A nanobody against a metal transporter, one mutation at a time

The target is a metal transporter from Bacteroidales, and the sequence here may be only one domain of it. Residues in both chains are numbered sequentially from the first one shown.

Target: MKSILIVEDDITFGMMLKTWLSKKGFQVSSVSTIARAQKYIEVQTVDLILSDLRLPDQEGIDLLKWMNKEQIAIPLIIMTGYADIQSAVQAIKLGAGDI
Starting nanobody: QVQLQESGGGLVQAGGSLRLSCAASERISDRFAVGWFRQGPGKEREFAAAIILADGSTYYADSVKGRFTISRDNDKNTVYLQMNSLKPDDTAVYYCAAALIFLVNGDGITLFPDYWGQGTQVTVSS

Backbone model:
Amino acid sequence: MKSILIVEDDITFGMMLKTWLSKKGFQVSSVSTIARAQKYIEVQTVDLILSDLRLPDQEGIDLLKWMNKEQIAIPLIIMTGYADIQSAVQAIKLGAGDI
Amino acid sequence: QVQLQESGGGLVQAGGSLRLSCAASERISDRFAVGWFRQGPGKEREFAAAIILADGSTYYADSVKGRFTISRDNDKNTVYLQMNSLKPDDTAVYYCAAALIFLVNGDGITLFPDYWGQGTQVTVSS
């Protein structure tokens, strides 16, 4: 079972994503800050990260930089604002390896 | 609604250089990744280079690494592709694209473009 970490500070949107992806058969967790995402990745297996670009503490790109520095190779999708649903589905499929 | 317009294409001999420009109709938000794609005769459109505007990170297809450089003008709505050591195989229509969703995996990037330019022809003669 593939594990997805959602990094999103909008609680309602994060719960909607979590519910939708869980129905697709993923194990889904969500956090609201980059700092919490880093701590989660250090102790839990994550196969795909879905992150908003702007978070309260840092930006989603800062998570990518940290992962590169720590030699952590997890696919990362950056989504900014309202994205086309078909593009988001395609990005998740590519990043998670076709469900 | 962002409109993208490429310029700077033309005819050049092998070994030469060209600089392509991608001008946006309005300031491109730092939320975008901007990239260049190309389509050679009888081929599918393929990724060439991208820049993540939020931090300036750049990504290149293996076929162009070391020869092409993507950059942006911080004060203008313009992204550039500097193409050096051009080969006949670089002959293509070059398209600028802007994406709000992108996937990064190691040294690679995949854009899911929201906006495309009209294209500019680059022809490299032997």
């Amino acid at each position: 079972m593939k594990s997805i970490l959602i990094v999103e500070d909008d609680i309602t949107f994060g719960m909607m994503l979590k519910t939708w992806l869980s129905k697709k058969g993923f194990q889904v967790s969500s956090v609201s800050t980059i700092a919490r995402a880093q701590k989660y990745i250090e102790v839990q297996t994550v196969d795909l990260i879905l992150s908003d670009l702007r978070l309260p503490d840092q930006e989603g790109i800062d998570l990518l930089k940290w992962m590169n520095k720590e030699q952590i190779a997890i696919p990362l999708i950056i989504m900014t604002g309202y994205a086309d649903i078909q593009s988001a589905v395609q990005a998740i499929k590519l990043g998670a390896g076709d469900i | 609604q962002v409109q993208l317009q490429e310029s700077g294409g033309g005819l050049v001999q092998a070994g030469g250089s060209l600089r392509l420009s991608c001008a946006a109709s309005e300031r491109i938000s730092d939320r975008f990744a901007v990239g260049w794609f190309r389509q050679g005769p009888g081929k599918e459109r393929e990724f060439a280079a991208a820049i993540i505007l939020a931090d300036g990170s750049t990504y290149y297809a293996d076929s162009v690494k070391g020869r092409f450089t993507i950059s942006r003008d911080n004060d203008k709505n313009t992204v550039y592709l500097q193409m050096n050591s051009l080969k006949p195989d670089d002959t293509a229509v070059y398209y600028c694209a802007a994406a709000l969703i992108f996937l990064v995996n190691g040294d690679g990037i995949t854009l899911f473009p929201d906006y495309w330019g009209q294209g500019t022809q680059v022809t490299v003669s032997s």

Every structure and every binding outcome described here was computed; none was measured in a laboratory.

The first trial made two mutations in CDR3, the nanobody's long third loop: L100G and F112Y. The double mutant is predicted to bind worse than the starting design, which stayed the best design so far. L100 had reached the target's T80 through backbone hydrogen bonds, and G100 kept them. F112 had packed on Q90 and A91 of a target helix; Y112 kept A91 but exchanged Q90 for L94. Nearby, I101 lost A88, and L103 lost L94 and G95. Tyrosine's added hydroxyl may suit this mostly nonpolar patch less well, but the trial cannot separate the two mutations.

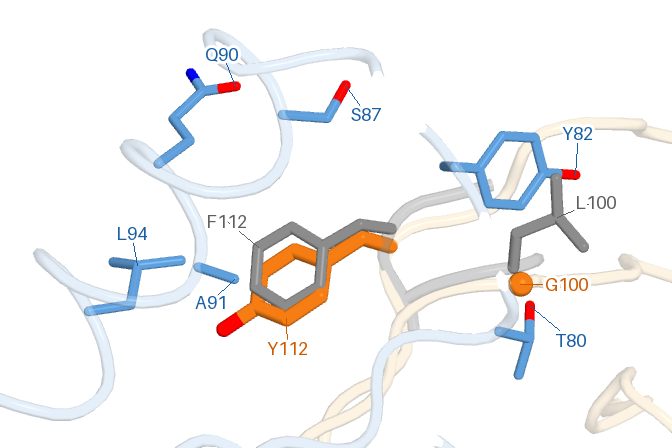
Close-up of L100G and F112Y, with the old side chains in gray, the new ones in orange and target residues including T80, Q90, A91 and L94 in blue. In every panel, a dashed line is a polar contact in that particular model; the text follows the consensus of the predictions, so the two can differ.

Trial 2 returned to the starting design and made one mutation, F102M. In the prediction it came out level with its parent, so nothing was carried forward. F102 sits in the middle of CDR3, where its ring packed on the target's I61 and I78 while its backbone paired with I78. M102 kept the backbone bond and the packing on I78, but lost I61. Both side chains are large and nonpolar, which may be why the exchange cost so little.

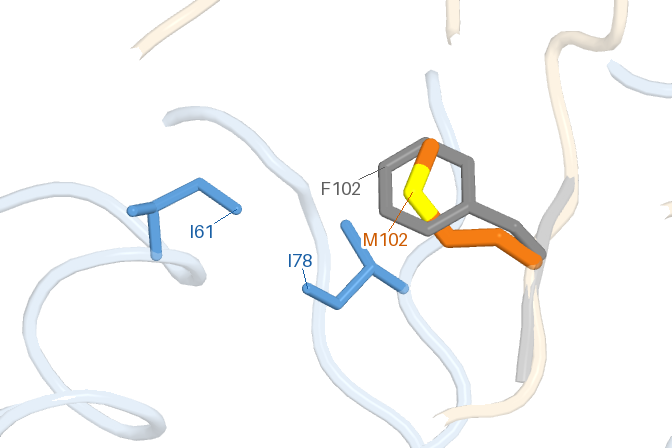
Close-up of F102M beside the target's I61 and I78.

Trial 3, again from the starting design, was N105Q. This single mutation is predicted to bind better, and it became the best design so far. N105 had packed on P75, in the loop leading into a target strand. Q105 still did, and its side chain also formed a hydrogen bond to the backbone of A73. Glutamine carries the same amide as asparagine on a longer chain, so the extra reach probably made that bond possible. F112 also gained packing on L94.

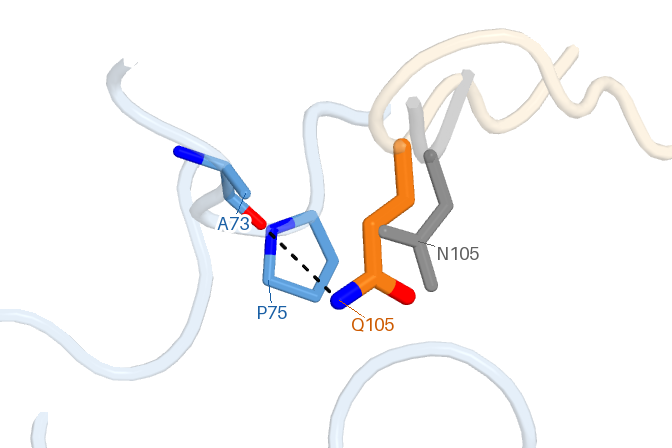
Close-up of N105Q beside the target's A73 and P75.

Trial 4 added four mutations to that design: G56D in CDR2, and A99S, I101T and D114R in CDR3. The combination is a better predicted binder, and all four were carried forward. Neither residue 56 nor residue 99 had a steady target contact before or after. I101 had packed on M79, A83, S87 and A88; T101 gave up most of that, but packed on S87 and hydrogen-bonded to it. R114 came loosely near A83 and D84. Replacing an acid with a base close to the acidic D84 is a plausible help, though the gain belongs to the group.

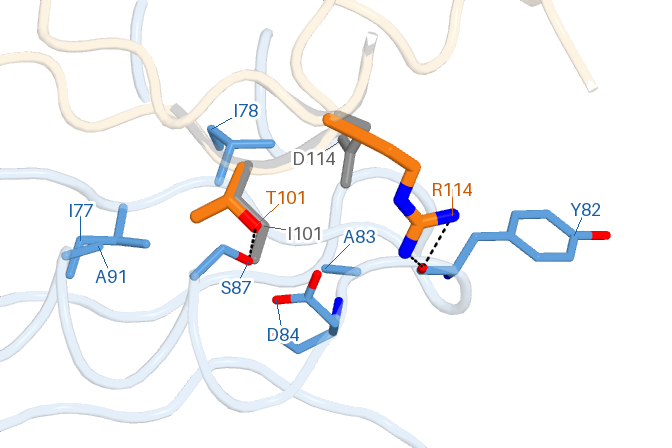
Close-up of I101T and D114R, with target residues including A83, D84 and S87.

Trial 5 changed four CDR3 residues at once: L100F, T101N, F102Y and F112W. The result is predicted to bind far worse, and the best design so far was kept. The model no longer placed this nanobody on the target with any confidence, so there are no new contacts to interpret. Before the change, T101 had bonded to S87, F102 had covered I61 and I78, and F112 had packed on S87, Q90 and A91. Several well-used positions were disturbed together, and the trial does not say which mattered most.

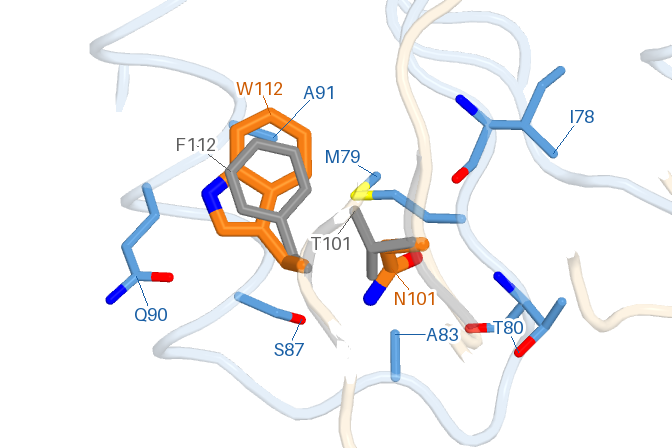
Close-up of T101N and F112W, with the variant laid onto the earlier design's pose near S87, Q90 and A91.

Trial 6 was a single mutation, G106Y. It came out far behind in the prediction and was not kept. G106, near the tip of CDR3, had only brushed the target's N68, and Y106 made no steady contact at all. The changes appeared elsewhere: L103 and T110 both lost L94, and F112 lost Q90, while L100, T101 and L103 picked up new contacts with T80, D84 and L76. A bulky side chain in place of glycine may have shifted the loop.

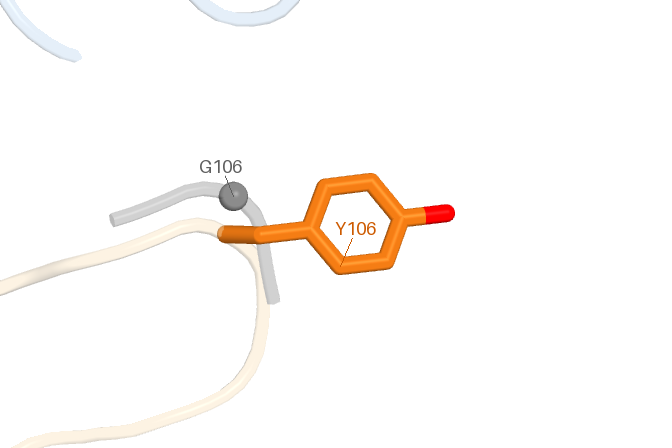
Close-up of G106Y, where no target residue lies close enough to be drawn.

Trial 7 combined D55E and Y59F in CDR2 with G106A and F112I in CDR3. By the score it was greatly inferior, and the best design so far stood. E55 kept its salt bridge with the target's K65 and its packing on I61, but now lay close to the target's D62, which has the same charge. F59 and A106 lost the slight contacts of their predecessors. I112 touched the same three residues as F112, yet Q105 lost its bond to A73 and T110 lost L94. The like charge near D62 may have hurt, but no single mutation can be blamed.

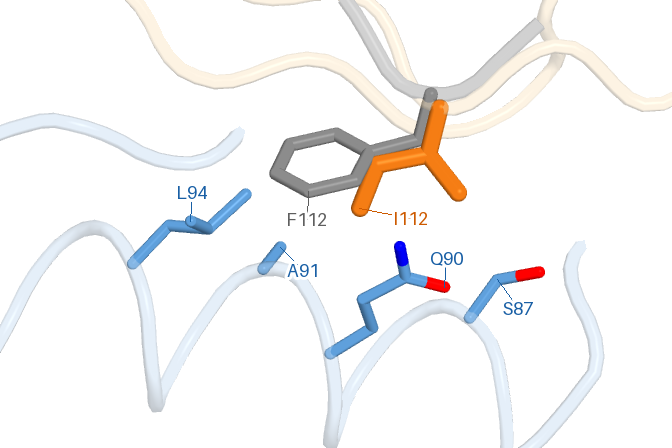
Close-up of F112I beside the target's S87, Q90, A91 and L94.

Trial 8 made two CDR3 mutations, G108K and T110I. The pair is predicted to bind better than the design it came from, and both were carried forward. K108 had no steady target contact, just like G108. T110 had packed on the target's L94, and I110 did the same. The contacts therefore do not explain the gain, and the two mutations were not tested apart.

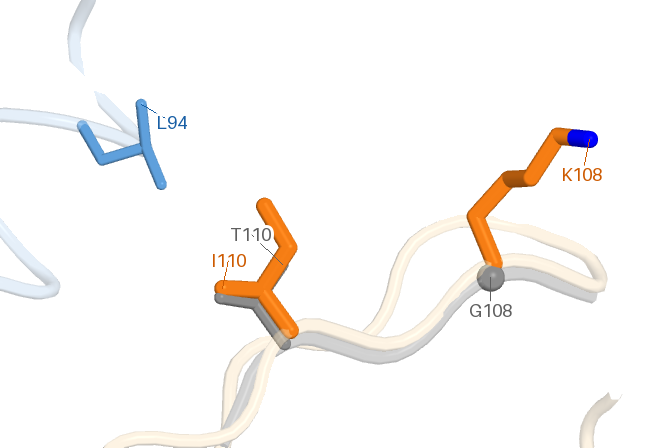
Close-up of T110I and G108K, with the target's L94.

Trial 9 paired R31W in CDR1 with F102Y in CDR3. It is a far poorer predicted binder, and neither mutation was kept. R31 had packed on L53 and R54, despite sharing a positive charge with R54, and F102 had covered I61 and I78. Once more the model gave no reliable placement for the variant. Tyrosine would bring a polar hydroxyl to the nonpolar surface under residue 102, a possible cost, but the change at R31 is an equally open explanation.

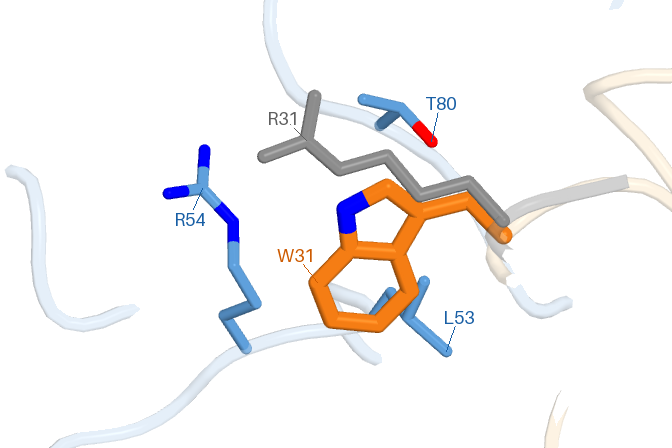
Close-up of R31W, with the variant laid onto the earlier design's pose near L53, R54 and T80.

Trial 10 tested L103V with F112Y. The prediction put it far behind, so the best design so far was unchanged. L103 had filled a nonpolar area formed by P75, I77, L94 and G95, and V103 held on to I77 alone. Y112 gave up S87 and gained L94, while I110 lost L94. Valine is shorter than leucine, which probably explains the lost packing at 103, although the tyrosine may also have contributed to the result.

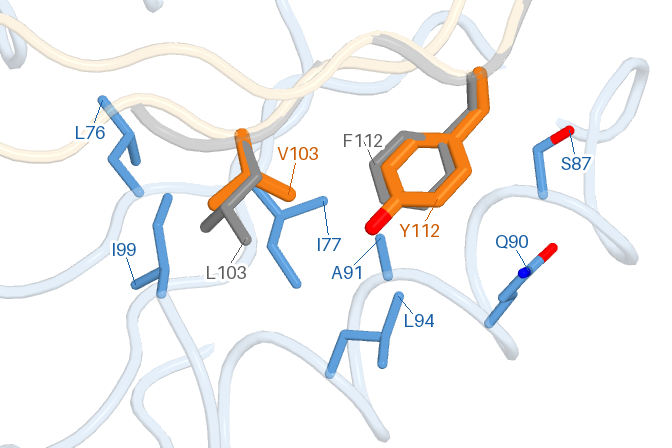
Close-up of L103V and F112Y, with target residues including I77, A91 and L94.

Trial 11 joined Q105R to R114D. This pair, too, is predicted to bind far worse, and it was dropped. R105 kept both the bond to the backbone of A73 and the packing on P75. At 114, the arginine's salt bridge with D84 disappeared, and D114 only grazed S87. T101 lost its hydrogen bond to D84 as well, while the nanobody's D30 gained a salt bridge with the target's R54. An acid facing the acidic D84 is a likely part of the trouble.

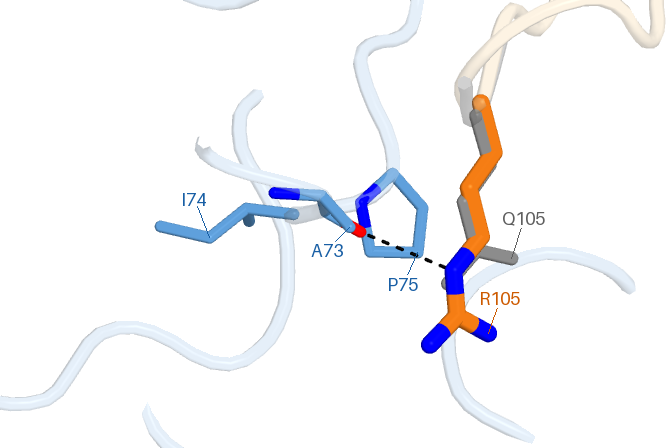
Close-up of Q105R beside the target's A73, I74 and P75.

Trial 12 made four mutations: D55M, L103R, Q105S and F112E. It was inferior by a wide margin, and the best design so far remained in place. No dependable pose came out of the model. The parent had used D55 against I61 and K65, L103 against P75, I77, L94 and G95, Q105 against A73 and P75, and F112 against S87, Q90 and A91. Putting charged side chains at 103 and 112, where nonpolar ones had packed, probably did harm, but the four were not separated.

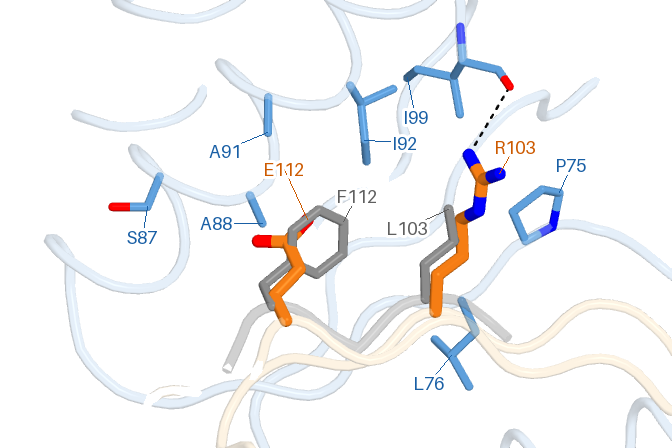
Close-up of L103R and F112E, with target residues including P75, S87 and A91.

Trial 13 tried D55I together with Q105V. The double mutant is predicted to bind far worse, and neither change was adopted. I55 still packed on I61 and K65, but without a negative charge to offer the lysine. V105 kept P75 and added I99, yet lost the hydrogen bond to A73, as a side chain with no polar group must. Either loss could matter, and the trial does not rank them.

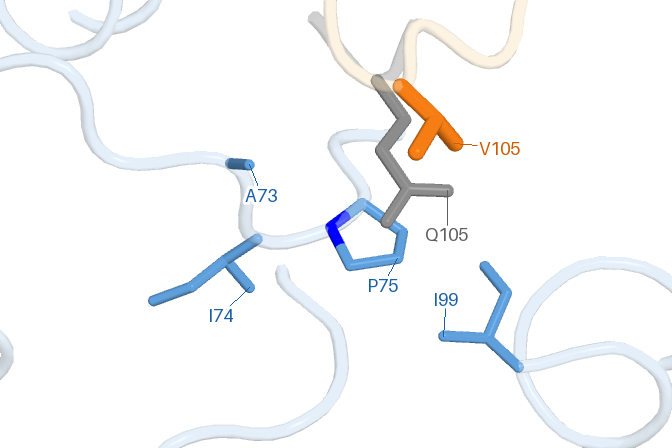
Close-up of Q105V beside the target's A73, P75 and I99.

Trial 14 brought together V104L, Q105R, G106S and R114G. It came out behind, plainly though not drastically, and the best design so far was retained. L104 kept its backbone pairing with L76 and packed on both L64 and L76. R105 again held A73 and P75, and S106 gained a backbone hydrogen bond to N68. G114, however, had no charge with which to hold D84. Losing that salt bridge may have outweighed the gains, though D55 also lost K65 and F102 lost I61.

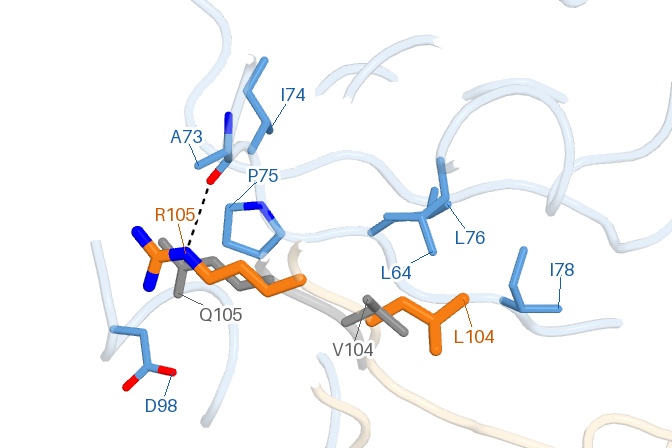
Close-up of V104L and Q105R, with target residues including L64, A73, P75 and L76.

Trial 15 isolated position 112 with F112L. Alone, this mutation is predicted to bind worse, so F112 stayed. L112 packed on the same S87, Q90 and A91. Around it, I110 lost L94 and L103 gained L76. Since the direct contacts were unchanged, the list of neighbors does not settle the matter; the missing aromatic ring is a reasonable suspect.

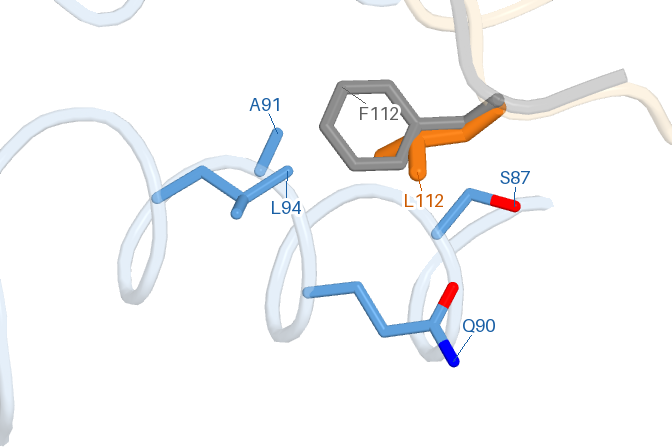
Close-up of F112L beside the target's S87, Q90, A91 and L94.

Trial 16 isolated position 101 with T101S. It is a far poorer predicted binder, and T101 was kept. T101 had hydrogen-bonded to D84 and packed on S87. S101 bonded to both D84 and S87, but no longer packed on S87. Serine has threonine's hydroxyl without its methyl group, so the lost packing may be what counted, even with an extra hydrogen bond.

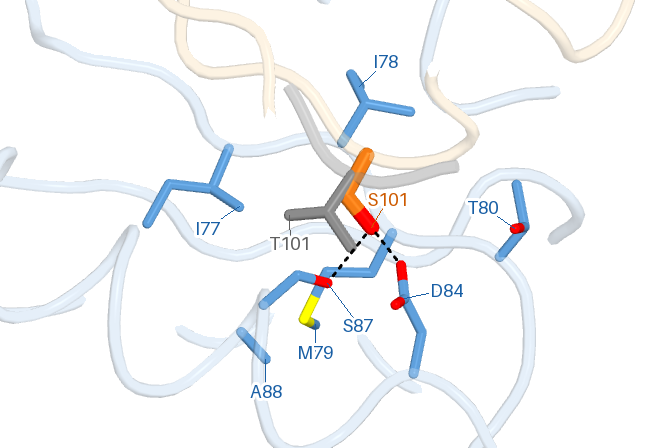
Close-up of T101S, with target residues including M79, D84 and S87.

Trial 17 was I110Q. The prediction could hardly tell it from its parent, and the parent was kept. Both I110 and Q110 packed on L94, so this spot seems to accept either a nonpolar or a polar side chain of moderate size.

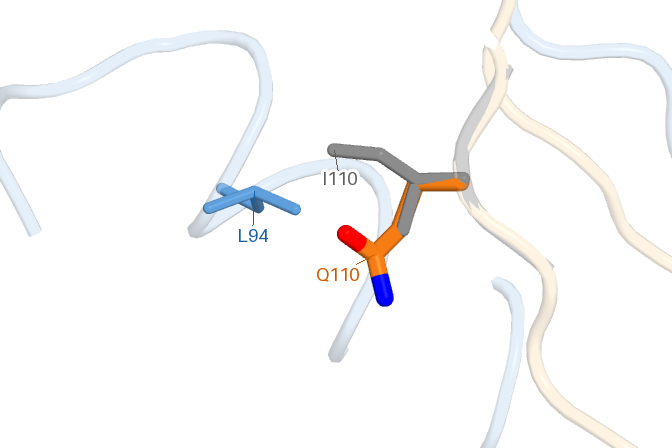
Close-up of I110Q beside the target's L94.

That was the last trial. The overall best is the design that emerged from trial 8, which is predicted to bind far better than the starting nanobody.

Final nanobody: QVQLQESGGGLVQAGGSLRLSCAASERISDRFAVGWFRQGPGKEREFAAAIILADDSTYYADSVKGRFTISRDNDKNTVYLQMNSLKPDDTAVYYCAASLTFLVQGDKIILFPRYWGQGTQVTVSS

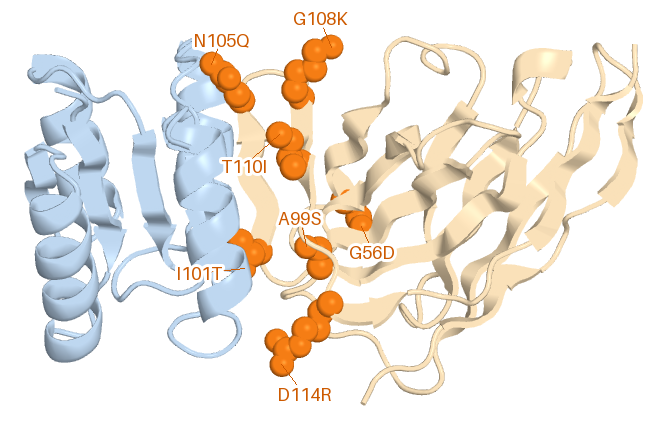
The whole final complex, with the target in pale blue, the nanobody in pale orange and the side chains that differ from the start as orange spheres.

So what does this target want from a binder? The predictions favor a CDR3 that lays nonpolar side chains along the strand from L76 to M79 and the helix from S87 to G95, with polar groups at the edges. At 102, a large nonpolar residue works: phenylalanine and methionine scored alike, while tyrosine appeared only in combinations that lost the pose. At 103, leucine is the safe choice, since valine and arginine both sat in much weaker combinations. At 112, keep phenylalanine. Leucine alone was worse, and tyrosine, tryptophan, isoleucine and glutamate never appeared in a design that improved.

The polar positions are more exacting. At 101, threonine is favored near S87 and D84, and even serine was a large step down. At 105, glutamine reaches the backbone of A73 while resting on P75; arginine made the same contacts, but only in losing combinations. At 114, a positive charge suits D84, and an acid there is best avoided, though every test of that position included other mutations. D55, near K65, is also best left alone: glutamate, methionine and isoleucine all came in combinations that fell far behind.

Finally, leave G106 small, because tyrosine there was costly by itself, and alanine and serine brought no visible rescue in their combinations. Position 110 is forgiving. The benefit that arrived with K108 and I110 remains unexplained, and it is better remembered that way than turned into a rule.